# A minibinder against a loop and its neighbouring helices

How do you grip a surface that is greasy in one spot, polar in the next and charged a few atoms further on? That was the problem posed by a UPF0033 domain-containing protein from Bacillota, where a short loop lay beside helices bearing hydrophobic side chains, amides and lysines.

Here is the target: MKIDTFGTSCPQPVLMTKKALETNPGSVEVIVDNNTSKTNVKKFLTSKGYSVEIETHDDISTIKGLK

And here is the starting design, a helical minibinder of 87 residues: SLEAAAAKELTFYVLDAVDNKENFDDKKVGRRIARILNRMSLKNAVPAARATFEFLRERGLFSQEFINAVKEAISSEKARAIKKFLQ

This is the structural model for those sequences.
Amino acid sequence: MKIDTFGTSCPQPVLMTKKALETNPGSVEVIVDNNTSKTNVKKFLTSKGYSVEIETHDDISTIKGLK
Amino acid sequence: SLEAAAAKELTFYVLDAVDNKENFDDKKVGRRIARILNRMSLKNAVPAARATFEFLRERGLFSQEFINAVKEAISSEKARAIKKFLQ
């Protein structure tokens, strides 16, 4: 499951992620373009039981969550 | 930062309110969202309000009672900027 939140701001990245989790995916990938979104998406995925790994290139972060 | 803290509070308050929608108190939630938005800069509060209201509308949680509560508690500065999203 991939969610591209580029160009969006609080609270939209986390709200988009919440909507995508309604299918209860085993893995999810969220693209964010700022530190606030990165921190909040990481917190949200962790609260839902995902293990989170983050890779950042040129201020764009890919947040991978795995159950 | 104070801006990041308000953004975080808005995000997780909205998530909690929607996760407990059987107990969604339109007046209380509207007032609380407005107070959080008041602590944000205008630049950040406008897109945050738009995204939040759309999210609630999609879930049937955007009643006139909610709208009235937001209007009552929101600052004058932000009221003018977000008026079109409160319809």
């Amino acid at each position: 499951m991939k969610i591209d939140t580029f160009g969006t701001s609080c609270p939209q990245p986390v709200l988009m992620t919440k909507k995508a989790l309604e299918t209860n995916p085993g893995s999810v990938e969220v693209i964010v373009d700022n530190n606030t979104s990165k921190t909040n998406v990481k917190k949200f995925l962790t609260s839902k039981g995902y293990s989170v790994e983050i890779e950042t290139h040129d201020d764009i972060s890919t947040i991978k969550g795995l159950k | 930062s104070l801006e990041a803290a308000a953004a975080k509070e808005l995000t997780f308050y909205v998530l909690d309110a929607v996760d407990n929608k059987e107990n969604f108190d339109d007046k209380k939630v509207g007032r609380r969202i407005a107070r959080i938005l008041n602590r944000m800069s205008l630049k950040n509060a406008v897109p945050a309000a738009r995204a939040t209201f759309e999210f609630l509308r999609e879930r049937g949680l955007f009643s006139q009672e909610f709208i009235n509560a937001v209007k009552e508690a929101i600052s004058s500065e932000k009221a003018r900027a977000i008026k079109k999203f409160l319809q």

Every structure and binding effect I describe was predicted by computation, not measured. A script chose the replacements, and each mutant was compared with the best design so far, the baseline.

## The target's Lys18 and its Cys10 loop

Let's begin with D19H, which left the design a far weaker predicted binder. Asp19, on binder helix 1, had formed salt bridges with target Lys18 and Lys48. With histidine there, the binder could not be placed reliably. Histidine is mostly neutral, so the lost charge pairing was the likely cause.

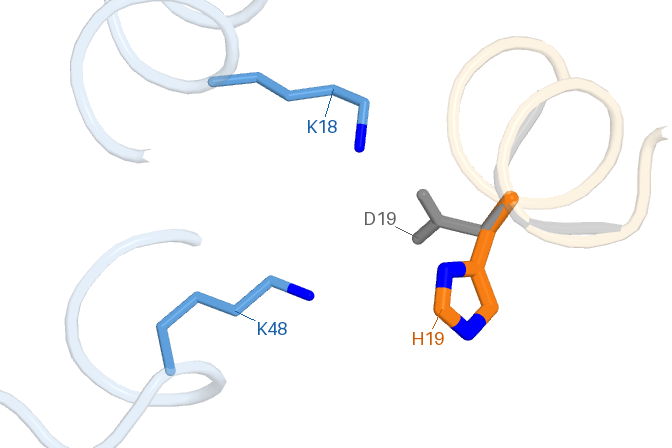
D19H laid onto the earlier pose near target Lys18 and Lys48, with the old side chain gray, the new one orange and target residues blue. Here and below, any dashes link polar atoms that lie close in one sampled model; the text follows the consensus of the predictions, so the two can differ.

A48S, on helix 3, rendered the binder more potent in the prediction. Ala48 had only grazed target Cys10 and Pro11. Serine settled against Cys10 and hydrogen-bonded to its backbone, while binder Pro47 gained contact with target Ser9 and binder Leu10 eased off target Pro11. A small hydroxyl seemed well suited to the loop's backbone, and this mutant became the baseline.

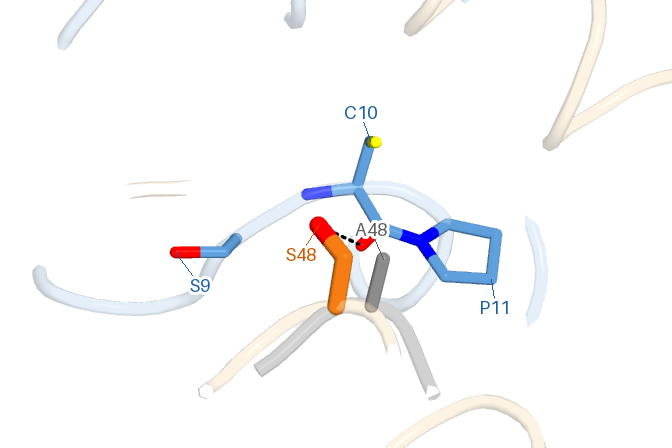
A48S beside target Ser9, Cys10 and Pro11.

The P47T mutant was dropped, as it was expected to bind worse. Binder Pro47 had rested against target Ser9, which threonine hardly reached. Proline's rigid ring may have both supplied a packing surface and steadied the neighbouring Ser48.

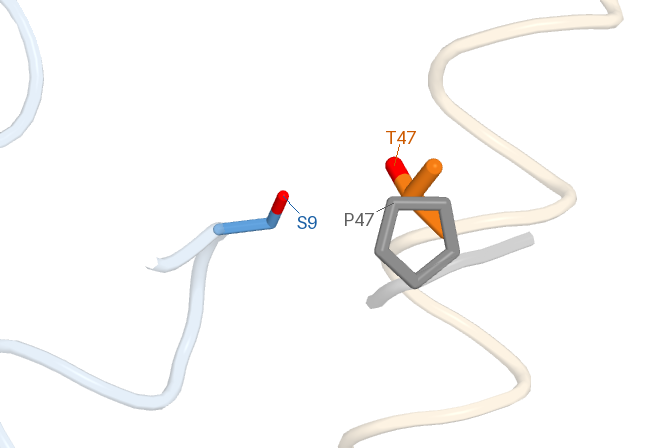
P47T beside target Ser9.

With K8E, T11W, D19W and P47D together, the modelled binder fell far short of the baseline. Binder Lys8 had lain against target Asn40 and Lys43, Thr11 against target Pro11 and Val14, and Pro47 against target Ser9, while Asp19 had paired with target Lys18. No trustworthy arrangement emerged afterwards. Tryptophan's bulk and the missing salt bridge were plausible causes, but I can't separate them.

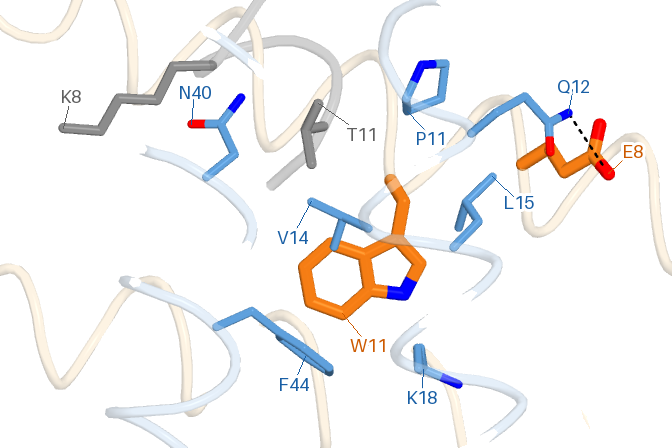
T11W and K8E among target residues including Pro11, Val14 and Asn40.

For A7M, predicted binding deteriorated. Ala7, on binder helix 1, had sat against target Cys10. Methionine kept that contact and reached target Thr36, but binder Ser48 lost its packing on Cys10. The longer side chain perhaps gained its reach at the expense of the fit at the loop.

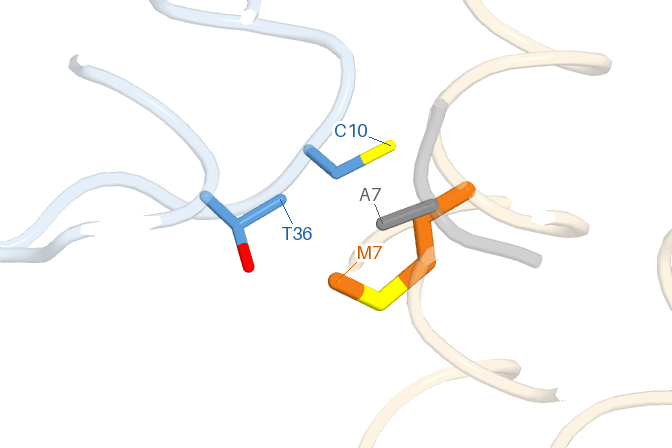
A7M with target Cys10 and Thr36.

## The binder's periphery and the target's Asn40

The mutant with R31E and K71R was classed as enhancing computed affinity, and both replacements were carried forward. These positions, on binder helices 2 and 4, made no lasting contact with the target before or after. The contacts did not explain the gain.

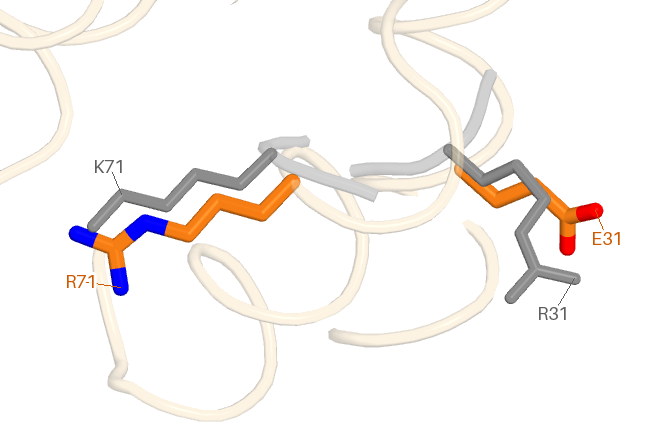
R31E and K71R, with no target residue near enough to draw.

L2R with L56F left the design a stronger predicted binder, and the pair joined the baseline. Again, neither the old nor the new side chains, on helices 1 and 3, engaged the target steadily. An effect on the binder's own fold was possible, but that is a guess.

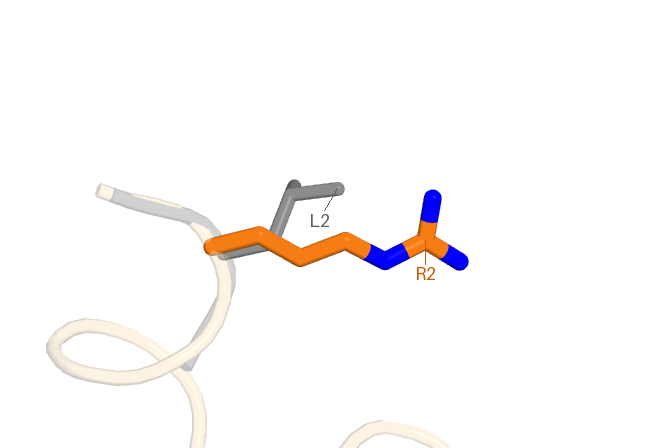
L2R, with no target residue within drawing range.

K8S with E72K rendered the modelled binder neither more nor less potent, so the baseline stood. Binder Lys8 had packed against target Asn40 and Lys43, bringing like charges close together. Serine hydrogen-bonded to Asn40 instead, and binder position 72, on helix 4, stayed out of contact. Lost packing may have offset the new bond and the relief from repulsion, though E72K could have mattered too.

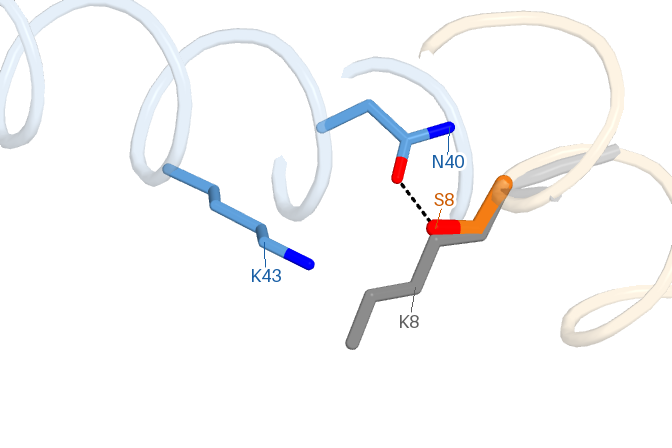
K8S facing target Asn40 and Lys43.

## The contact faces of binder helices 1 and 3

The mutant combining A5D, A7I, T11V and F55L was discarded, with far worse predicted binding. In the binder, Ile7 added target Thr36 to its Cys10 contact, and Val11 added target Cys10 to Pro11 and Val14. Leu55 still met target Leu15, position 5 remained unengaged, and Lys8 came away from target Lys43. Crowding near the loop was one possible reading. Notice that extra contacts did not guarantee a better design.

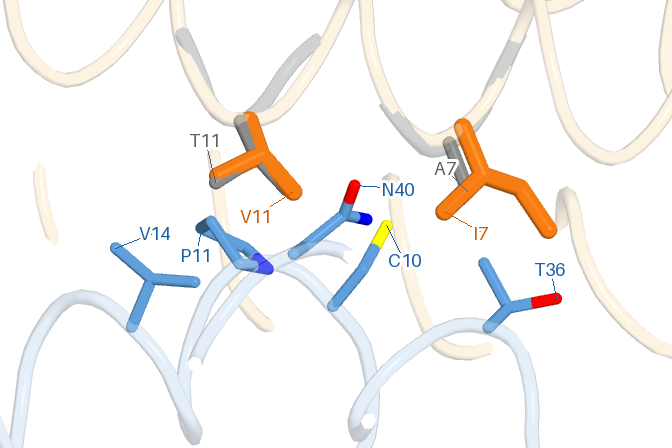
T11V and A7I with target Cys10, Pro11, Val14, Thr36 and Asn40.

Given A4D, N44T, P47S and S48A, the binder underperformed the baseline in the prediction. Its Asp4 turned a glancing contact with target Thr36 into a hydrogen bond, and its position 44 stayed clear of the target. But Ser47 only brushed target Ser9, and Ala48 gave up the bond to the target's Cys10 backbone. The new bond apparently could not repay a looser hold on the loop.

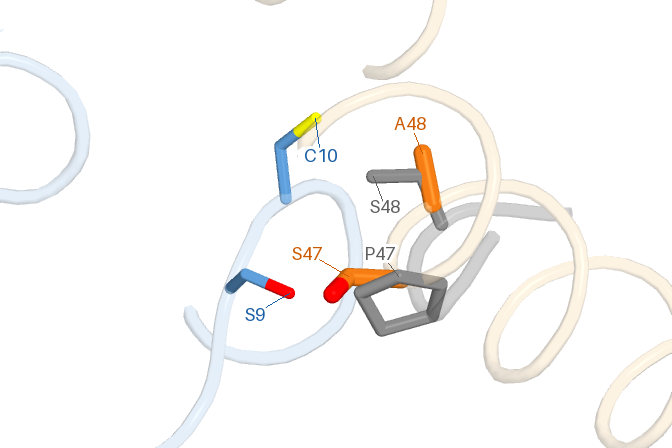
S48A and P47S beside target Ser9 and Cys10.

For T11V with F12L, computed binding deteriorated sharply. Binder Thr11 had covered target Pro11 and Val14, and binder Phe12 had spanned target Asn40, Lys43 and Phe44. The mutant's position on the target was uncertain. Valine lacks threonine's hydroxyl, and leucine lacks a broad aromatic face, so either loss could have been responsible.

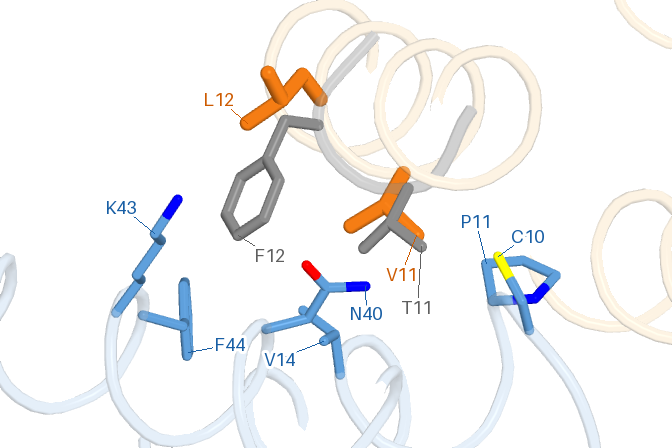
T11V and F12L with target Cys10, Pro11, Val14, Asn40, Lys43 and Phe44.

The combination of K8S, K27E, R59Q and S76P came out as enhancing predicted affinity and became the baseline. Binder Ser8 again exchanged packing near the like-charged target Lys43 for a hydrogen bond to target Asn40. The other positions, on helices 2, 3 and 5, had no persistent contact on either side of this change, although Arg59 had paired with target Glu22 in the starting design. It is tempting to credit serine, but it was never tried alone and had brought no gain alongside E72K.

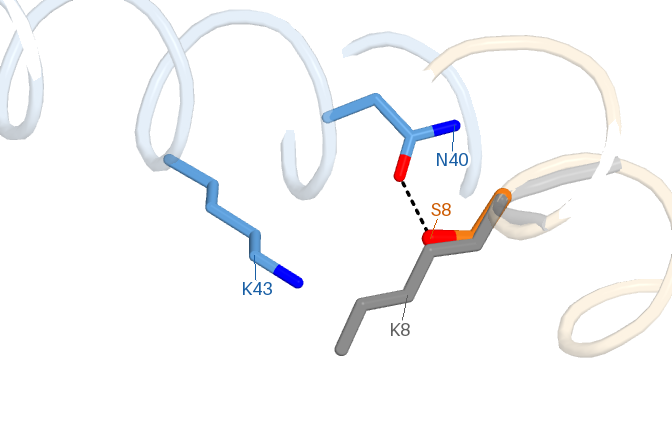
K8S next to target Asn40 and Lys43.

## Around the target's Pro11, Val14 and Leu15

T11V with A51V left the design a weaker binder in the model. Binder Val11 kept threonine's contacts with target Pro11 and Val14, while Val51 touched target Pro11 as well as Gln12, alanine's partner. Elsewhere, packing was lost between binder Val14 and target Leu15, and between binder Ser48 and target Cys10. Added bulk at position 51 may have nudged the surfaces apart, though T11V could have shared the blame.

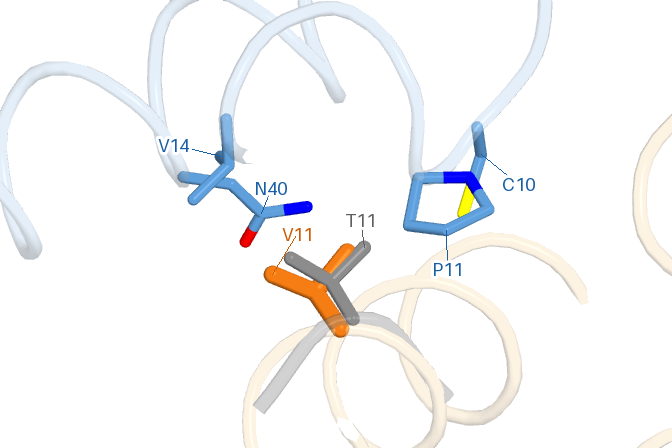
T11V with target Cys10, Pro11, Val14 and Asn40.

L10H, T11Y, L15E and S48M rendered the binder far less potent by prediction, with no dependable bound structure. Binder Leu10 had skimmed the loop, Thr11 had lain on target Pro11 and Val14, and Ser48 had bonded to target Cys10. Binder Leu15 had nestled among target Val14, Lys18 and Phe44. A charge in that largely hydrophobic patch and larger side chains at the loop were both likely liabilities.

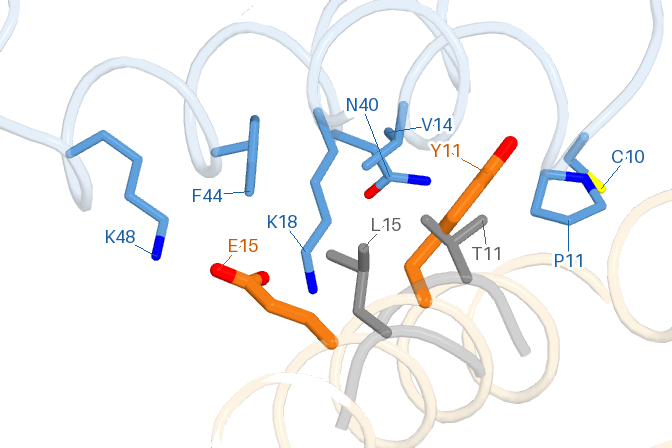
L15E and T11Y among target residues including Pro11, Val14, Lys18 and Phe44.

The mutant with L15I, V46I, S48A and F55L was set aside, being predicted to bind worse. Binder Ile15 kept target Val14 and Lys18 but traded Phe44 for target Leu15, which binder Val14 no longer met. Ala48 again forfeited the bond to target Cys10. Binder Leu55 retained target Leu15, and position 46 stayed uninvolved. Since serine at 48 had helped on its own, its removal probably contributed.

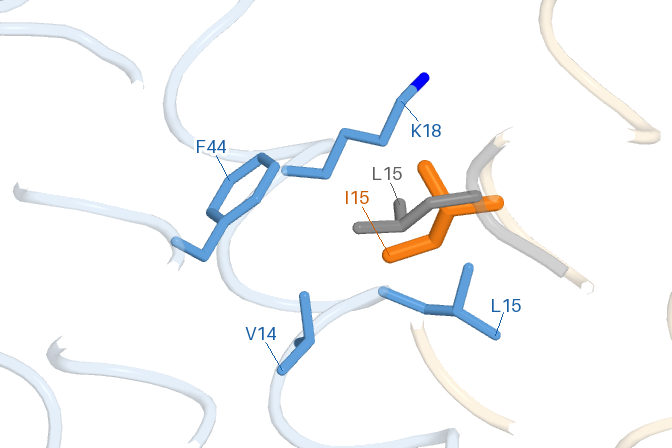
L15I with target Val14, Leu15, Lys18 and Phe44.

With L10K, the binder's computed performance fell far below the baseline. Binder Leu10 had made only light contact with target Cys10 and Pro11. Lysine hydrogen-bonded to the Cys10 backbone, but binder Pro47 and Ser48 lost their packing on target Ser9 and Cys10, respectively. The long, charged side chain presumably disturbed the way helix 3 met the loop.

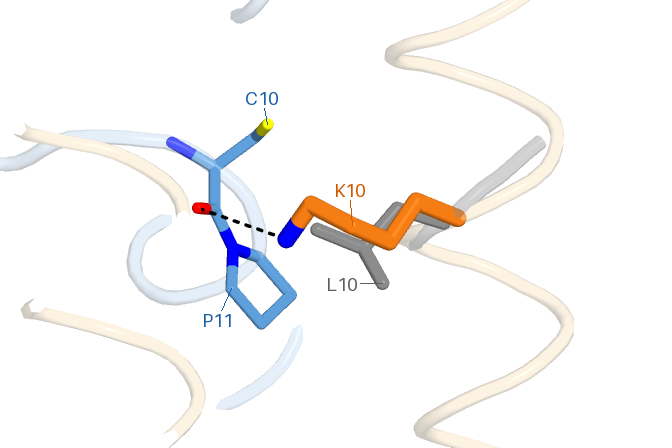
L10K beside target Cys10 and Pro11.

## The whole interface

The best design carried L2R, K8S, K27E, R31E, A48S, L56F, R59Q, K71R and S76P. It was predicted to bind far better than the start, with a confidently modelled interface.

Here is its sequence: SREAAAASELTFYVLDAVDNKENFDDEKVGERIARILNRMSLKNAVPSARATFEFFREQGLFSQEFINAVREAISPEKARAIKKFLQ

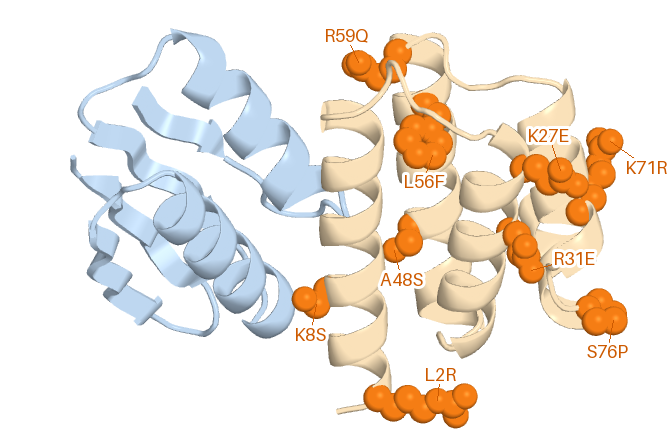
The final complex, with the target pale blue, the binder pale orange and side chains that differ from the start as orange spheres.

So what did this target want? At its loop, the predictions favored a close fit: serine at binder position 48 to bond with the target's Cys10 backbone, proline at 47 against target Ser9, a small alanine at 7, and leucine over lysine at 10. Opposite target Lys18, they favored the negative charge of Asp19. Single replacements supported each of those preferences.

The rest came from combined changes and was less certain. The favored binder kept an aromatic Phe12 and a hydrophobic Leu15 against target Phe44, a compact Thr11 on target Pro11 and Val14, a small Ala51 by target Gln12, and Phe55 on target Leu15, which the binder's unvaried Val14 also touched. Its polar Ser8 bonded to target Asn40.

The predictions argued against adding bulk around the loop, removing the acid at 19, and gaining a new contact at the cost of the fit that binder Pro47 and Ser48 already had.